Nanobody design against ribosomal protein L17

The target is L17, a protein of the large (50S) ribosomal subunit, or possibly one domain of it. The site is mostly helical: a row of glutamates runs among lysine, arginine and glutamine side chains, beside an acidic loop.

Target sequence: MAKLGRTKDQREALVKNQCRDLLLKEKIKTTLAKAKKTQKFCEKIVTKAKDDDQSTRRELRRHFKQETVEKAIELGQRYRDREGGYTRVLKMGPRRSDGAEIAVIELV

Starting nanobody: QVQLQESGGGLVQPGGSLRLSCAASGTIFKIYVLGWYRQAPGKERELVASISSKDITDYAESVEGRFTISRDNVKNTLYLQMNSLKPEDTAMYYCRDFNTNSWGQGTQVTVSS

Modelled complex:
Amino acid sequence: MAKLGRTKDQREALVKNQCRDLLLKEKIKTTLAKAKKTQKFCEKIVTKAKDDDQSTRRELRRHFKQETVEKAIELGQRYRDREGGYTRVLKMGPRRSDGAEIAVIELV
Amino acid sequence: QVQLQESGGGLVQPGGSLRLSCAASGTIFKIYVLGWYRQAPGKERELVASISSKDITDYAESVEGRFTISRDNVKNTLYLQMNSLKPEDTAMYYCRDFNTNSWGQGTQVTVSS
């Protein structure tokens, strides 16, 4: 039976949850397709977090709890002199069980 | 490397106050984002207060209005002033430097009559 059929809301929640994990753990393993989507979203978050003020914090709290927001703020400061490219995706090859392409996404 | 050491914990009656200190040492010149966490027995560690390099603070709802985070950049020390303490504040308290992901060893706070 196919495992497809997630709604748009379910897919956005998955990307958000993987982004939280990437920000907090700085490295996660997932499928290549999910890694690319997560990378795109997370890099927008880090760019936004470069401006530490209450407006930015309110926007970030729409997606994340306090701990993740504070980590994002730290990452924005860490990468303040870089314009994008805060993460890299490393292809790990297909998973033996089902052949899905696996990737690691990590902070630079 | 940043090394963190907490102090100031102890036994206090409900309604009392304590001031925790976290001394930072090492080769890291700047400390960007700092926080106080606590862990009660059987529970996960939770962030209770944070302060950024721009002195923007934030607090968990359970401690807002009772706890105050501050820092002294000359002494490289983070503080947590805890007022109106309740039994549910009983926990091991840790400081964290988000930049290096460094943690202290913790200081015990026990609030009981």

Every structure and outcome here is a model's prediction, plausible but not measured. Numbering is sequential along each chain and follows no antibody scheme. All replacements are in the nanobody, and each round starts from the best design so far, the template. Wherever I describe a contact, the nanobody's residue comes first and the target's second.

1. S50P+D58E changes CDR2, where Ser50 hydrogen-bonds to Gln66 and Glu70, and Asp58 forms a salt bridge with Arg61 while sitting near the like-charged Glu70. Judged against the starting design, the pair confers better predicted binding and becomes the template. Pro50 only packs against Glu70, while Glu58 keeps both charge interactions and adds a backbone hydrogen bond with Gln66. New bonds from Val33 to Glu74, Asn99 to Arg78 and Asn101 to Lys71 suggest that the whole nanobody seats better.

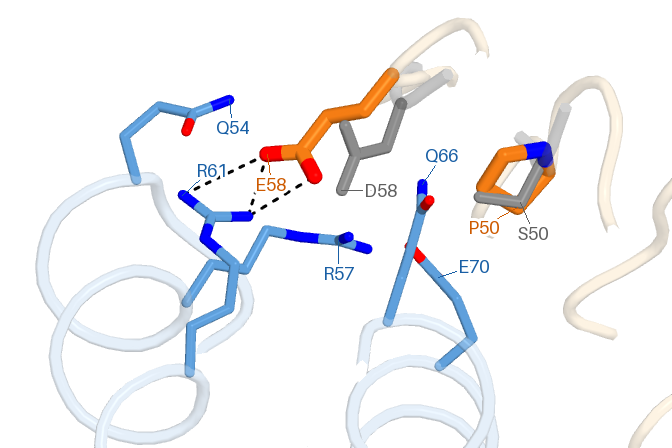
S50P+D58E near the target's Arg61, Gln66 and Glu70, with old side chains gray, new ones orange and target residues blue. Dashes in these pictures mark polar contacts in a single prediction; some don't hold up in repeat predictions, and the text doesn't count them.

2. I31F+S53T+R96S replaces Ile31 (CDR1) and Ser53 (CDR2), which both graze Gln77, and Arg96 (CDR3), which pairs with Glu67. The variant shows a large loss of predicted affinity, and the model cannot place it reliably. Losing the salt bridge is the likeliest cause, though it is not tested alone.

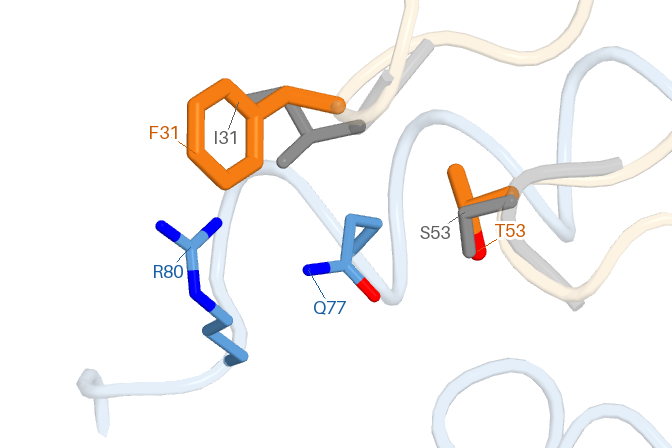
S53T and I31F, overlaid on the template's pose, near the target's Gln77 and Arg80.

3. V33A shortens a CDR1 residue that rests on Glu74 and shares a backbone hydrogen bond with it. With this replacement, modelled binding appears greatly diminished, and the docking becomes uncertain. Alanine could still make the backbone bond, so valine's branched side chain probably supplies packing that the interface needs.

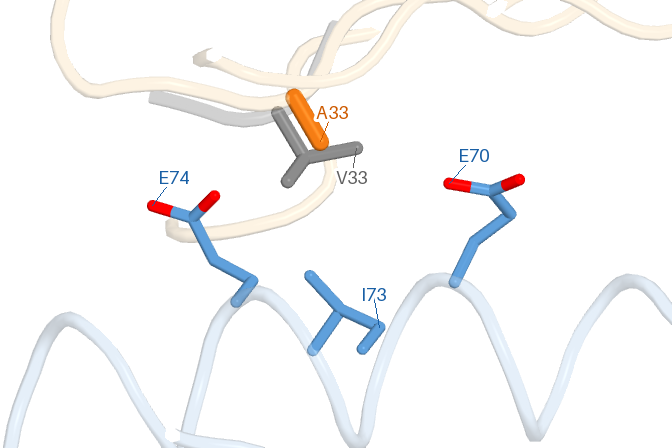
V33A beside the target's Glu70, Ile73 and Glu74.

4. V33S+P50S+I56N puts polar residues where Val33 lies against Glu74, Pro50 against Glu70, and Ile56 of CDR2 against Asp52 and Arg57. Predicted affinity declines steeply from the template, with no dependable pose. Given round 3, shrinking Val33 may be enough to explain it.

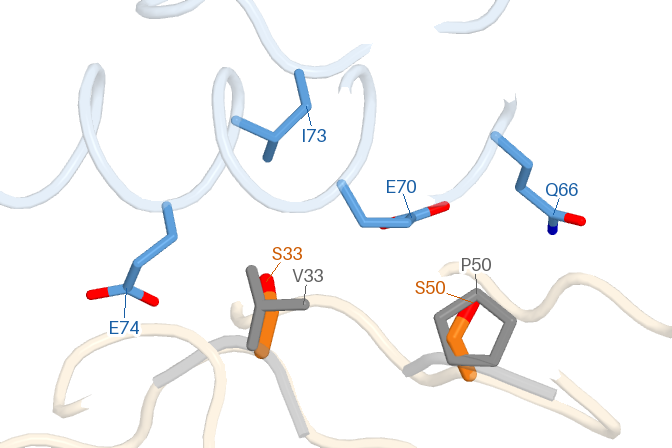
V33S and P50S, overlaid on the template's pose, near the target's Gln66, Glu70 and Glu74.

5. K54R+E58T+N99Y alters Lys54 (CDR2), which touches Asp52; Glu58, which pairs with Arg61; and Asn99 (CDR3), which packs on Glu74 and hydrogen-bonds to Arg78. The variant's computed binding falls far short of the template's, and no convincing complex forms. Threonine cannot keep the salt bridge and tyrosine may not fit asparagine's space, but these effects cannot be separated.

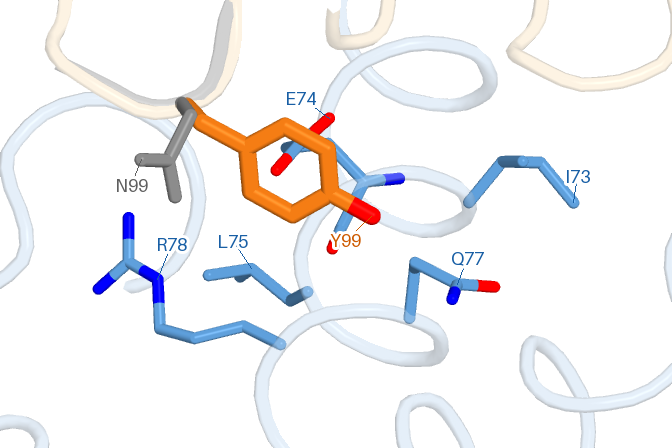
N99Y, overlaid on the template's pose, near the target's Glu74, Gln77 and Arg78.

6. E58F puts an aromatic ring in place of the glutamate that pairs with Arg61, bonds with Gln66 and sits near Glu70. Judged against the template, it confers improved predicted binding and is carried forward. Phe58 packs against Gln66, and the framework's Tyr37 gains packing on Glu67. Covering the glutamine and removing a charge repelled by the target's Glu70 apparently outweigh the salt bridge.

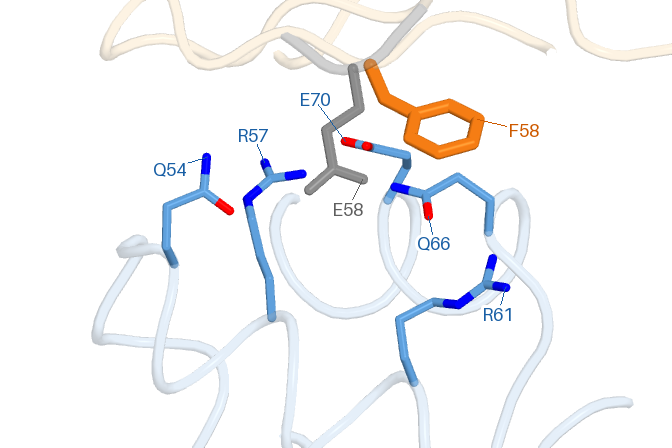
E58F among the target's Arg57, Arg61, Gln66 and Glu70.

7. K30R+P50S changes Lys30 of CDR1, which has no steady partner, and Pro50, which leans on Glu70. The result is a predicted affinity gain and a new template. Ser50 recovers its hydrogen bond to Glu70, while Arg30 merely brushes Glu74. Tyr32 of CDR1 gains a hydrogen bond to Asp52 and packing on Asp52 and Ile73, though the framework's Leu47 loses touch with Glu67. A hydroxyl suits a carboxylate partner, so round 1 may have gained despite its proline, although neither round isolates that position.

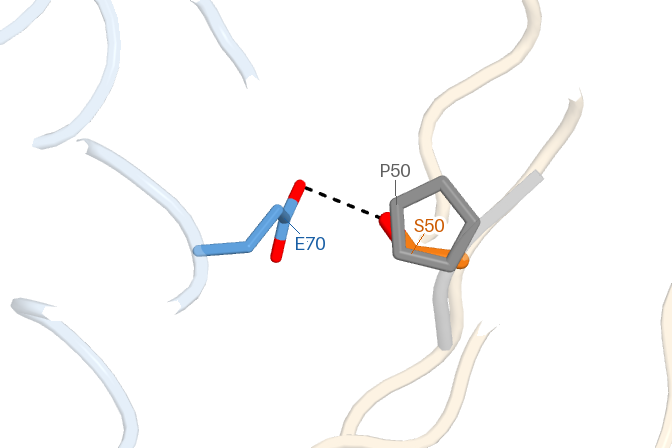
P50S beside the target's Glu70.

8. R30Y+Y32E+F58R replaces Arg30, at the edge of Glu74; Tyr32, which spans Asp52, Ile73, Glu74 and Gln77; and Phe58, which covers Gln66. With these replacements, modelled binding appears much weaker and the pose is unresolved. Two packing rings disappear, and the new charges probably meet their like: Glu32 near the target's Asp52, and Arg58 near the target's Arg57 and Arg61.

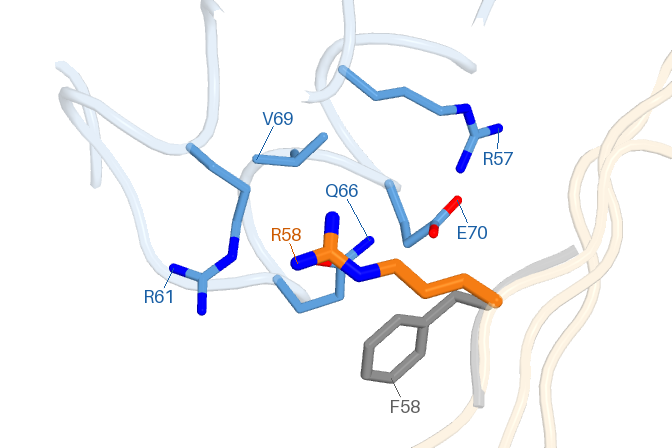
F58R, overlaid on the template's pose, near the target's Arg57, Arg61 and Gln66.

9. S50Y+R96S changes Ser50, hydrogen-bonded to Glu70, and Arg96, paired with Glu67. Expected affinity drops sharply from the template, and the model finds no trustworthy placement. Tyrosine may be too large for the serine's space, and the salt bridge is missing, as in round 2.

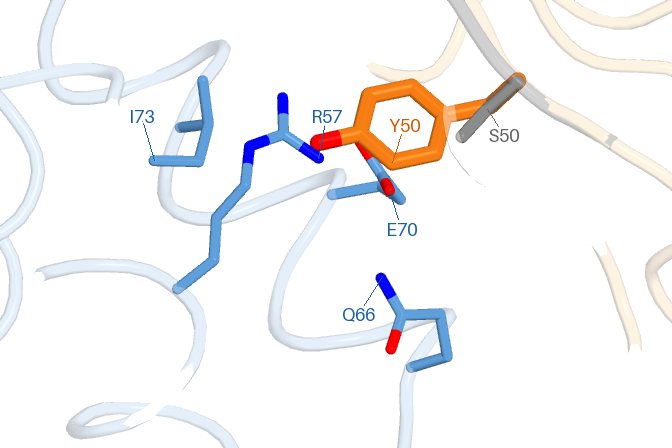
S50Y, overlaid on the template's pose, near the target's Arg57, Gln66 and Glu70.

10. T57Y+F58W+Y59L rewrites a stretch of CDR2 in which Thr57 grazes Gln54, Phe58 packs on Gln66 and Tyr59 has no lasting contact. The variant outperforms the template in predicted binding and takes its place. Trp58 keeps the packing and adds a hydrogen bond to Gln66, as its indole NH allows, while Tyr57 and Leu59 stay peripheral. That makes tryptophan the likeliest contributor, though it is not tested alone. Elsewhere, Val33 loses packing on Ile73, Arg96 keeps only its salt bridge to Glu67, and Asp97 of CDR3 nears the like-charged Glu74.

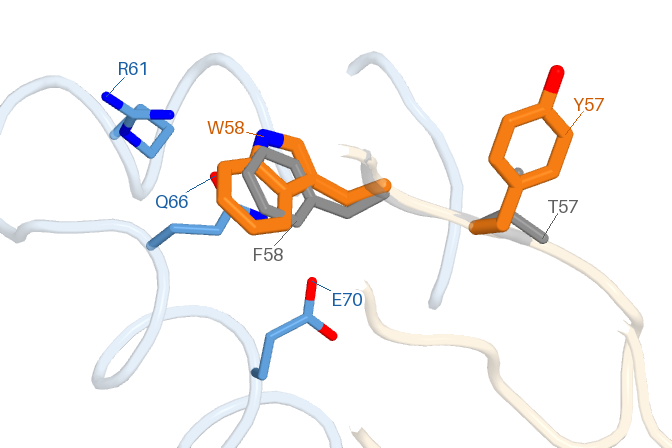
F58W and T57Y near the target's Arg61, Gln66 and Glu70.

11. Y32R replaces the tyrosine that hydrogen-bonds to Asp52 and packs on Asp52, Ile73 and Gln77. Against the template, it confers diminished predicted binding. Arg32 finds no stable partner despite the nearby acids, and the backbone bond from Val33 to Glu74 and a bond from Asn99 to Arg78 are lost. Lys54 gains packing on Asp52 and Asn99 a bond to Glu74, but a flexible charge seems a poor substitute for the ring.

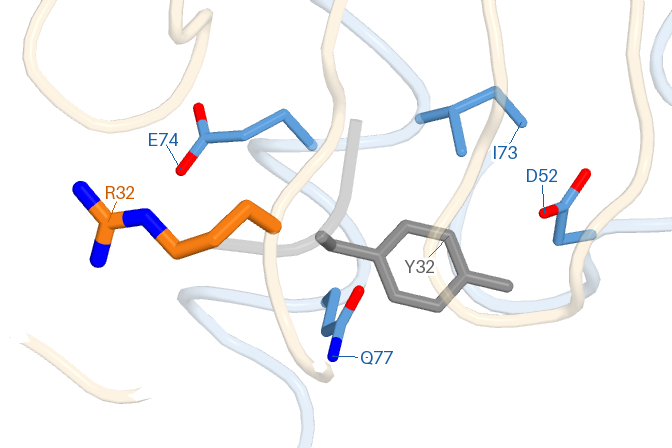
Y32R near the target's Asp52, Ile73, Glu74 and Gln77.

12. V33Y+W58S enlarges Val33, which sits on Glu70 and Glu74, and shrinks Trp58, which covers Gln66. The predicted affinity loss is large, and no clear binding mode emerges. Tyrosine may crowd the helix, while serine probably leaves the target's Gln66 uncovered.

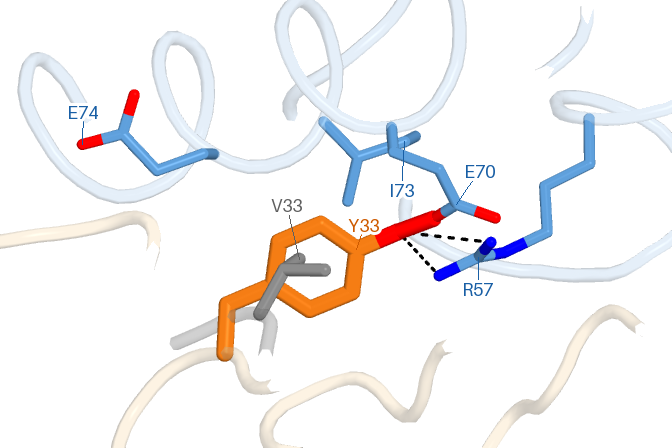
V33Y near the target's Glu70, Ile73 and Glu74.

13. F98Q replaces the CDR3 ring that lies across Glu70, Lys71 and Glu74, at a position that also shares a backbone hydrogen bond with Lys71. In its presence, modelled binding appears severely reduced, with no reliable pose. The carbon stems of those charged target residues probably form a nonpolar bed that suits a phenyl ring much better than an amide.

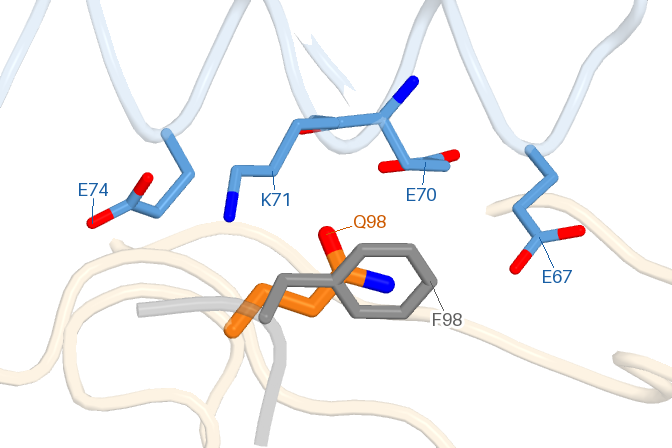
F98Q among the target's Glu67, Glu70, Lys71 and Glu74.

14. Y32N+R96T+F98Q changes Tyr32, which reaches from Asp52 to Gln77; Arg96, paired with Glu67; and Phe98, which lies over Lys71 and its neighbors. Computed affinity declines far below the template's, and the docking is again uncertain. F98Q alone does as much, so the other two replacements cannot be judged.

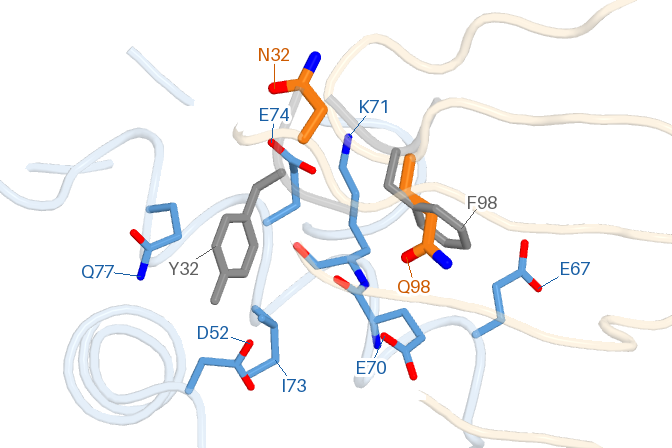
F98Q and Y32N, overlaid on the template's pose, near the target's Asp52, Glu70, Lys71 and Glu74.

15. I56N+W58T replaces Ile56, packed on Asp52 and Arg57, and Trp58, which covers and bonds to Gln66. The variant badly underperforms the template in predicted binding. Yet it docks with new hydrogen bonds, Asn56 to Asp52 and Thr58 to both Gln66 and Glu70. Such bonds must compete with water, and they apparently cannot repay the loss of the large ring and the packing on the target's Arg57.

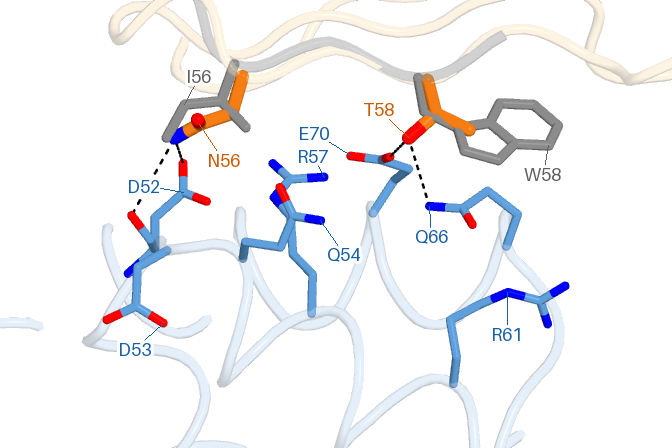
I56N+W58T near the target's Asp52, Arg57, Gln66 and Glu70.

16. R96K+F98G alters Arg96, the partner of Glu67, and Phe98, which covers Glu70, Lys71 and Glu74. Judged against the template, the pair confers much poorer predicted binding. Lys96 hardly reaches Glu67, and Gly98 retains only the backbone bond with Lys71. Keeping the charge and the main-chain bond is seemingly not enough without arginine's reach and the ring's packing.

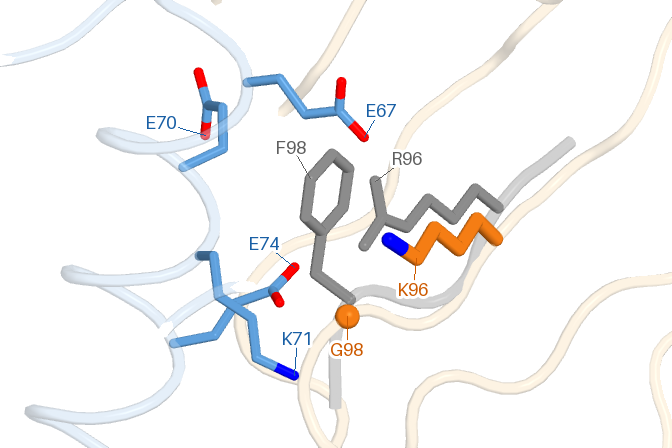
R96K+F98G near the target's Glu67, Glu70, Lys71 and Glu74.

17. Y32F+R96E+F98T changes Tyr32, hydrogen-bonded to Asp52; Arg96, paired with Glu67; and Phe98, spread over the helix at Lys71. The variant shows a heavy loss of predicted affinity and cannot be placed with confidence. Glu96 would face the like-charged Glu67 and Thr98 lacks the ring, so we learn little about the tyrosine hydroxyl.

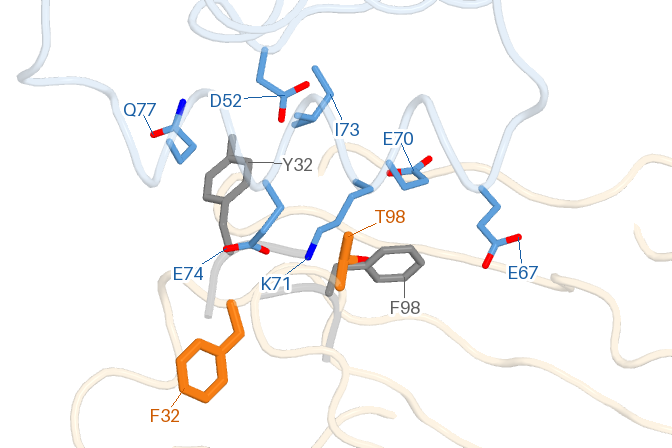
F98T and Y32F, overlaid on the template's pose, near the target's Asp52, Glu70, Lys71 and Glu74.

18. W58T+F98W+N99R replaces Trp58 on Gln66, Phe98 on Glu70, Lys71 and Glu74, and Asn99, which hydrogen-bonds to Arg78. With these replacements, modelled binding appears greatly diminished. Thr58 bonds to Arg57 and Gln66, and Trp98 keeps its packing but loses the backbone bond with Lys71. Arg99 brings a positive charge up to Arg78, and Tyr32 lets go of Asp52 and Ile73. Repulsion and the smaller residue at 58 plausibly both contribute.

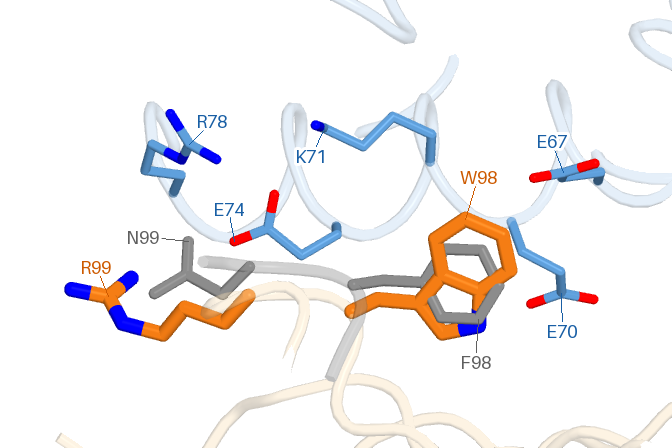
F98W and N99R near the target's Lys71, Glu74 and Arg78.

19. R30K+S50R+N101Q changes Arg30, which skims Glu74; Ser50, bonded to Glu70; and Asn101 of CDR3, bonded to Lys71. Predicted affinity falls far below the template's, with no settled pose. I suspect that arginine is too bulky at position 50 despite its complementary charge, although the two conservative replacements may contribute.

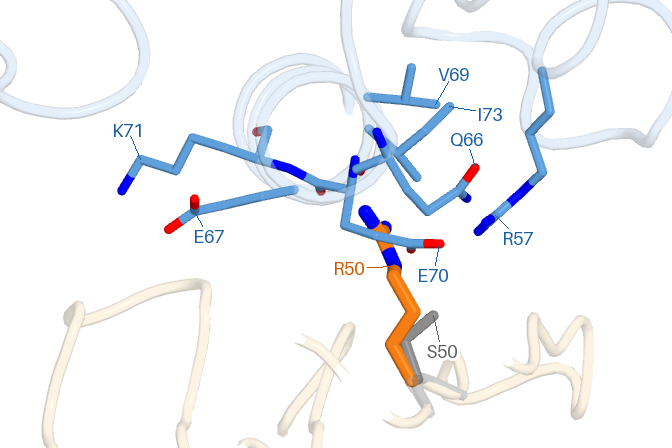
S50R, overlaid on the template's pose, near the target's Arg57, Gln66 and Glu70.

The best design is the one from round 10. It carries K30R+T57Y+D58W+Y59L relative to the start, with position 50 back to serine. It is predicted to bind far better than the starting nanobody, and its modelled interface is confident.

Final nanobody: QVQLQESGGGLVQPGGSLRLSCAASGTIFRIYVLGWYRQAPGKERELVASISSKDIYWLAESVEGRFTISRDNVKNTLYLQMNSLKPEDTAMYYCRDFNTNSWGQGTQVTVSS

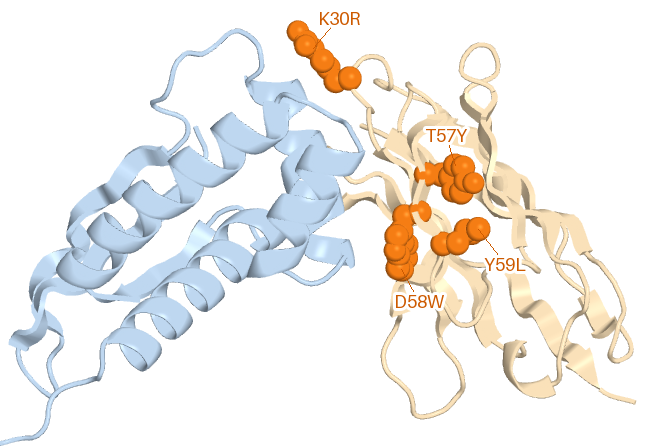
The whole final complex, with the target pale blue, the nanobody pale orange and side chains that differ from the start as orange spheres.

For all the charge on this site, the predictions favor aromatic and branched side chains laid over it. Single replacements support Phe98 across Glu70, Lys71 and Glu74, Val33 against Glu74, Tyr32 between Asp52 and Gln77, and an aromatic at 58 over Gln66, with tryptophan in the best design. Ile56 adds packing on Asp52 and Arg57, and the framework's Tyr37 and Leu47 both meet Glu67.

Among polar contacts, the predictions favor Arg96 paired with Glu67, a small Ser50 bonded to Glu70, Asn99 to Arg78 and Asn101 to Lys71, though this evidence comes from combined replacements. They disfavor shrinking Val33, trading the rings for polar or charged residues, and probably also bulk at 50 or a positive charge facing the target's Arg78.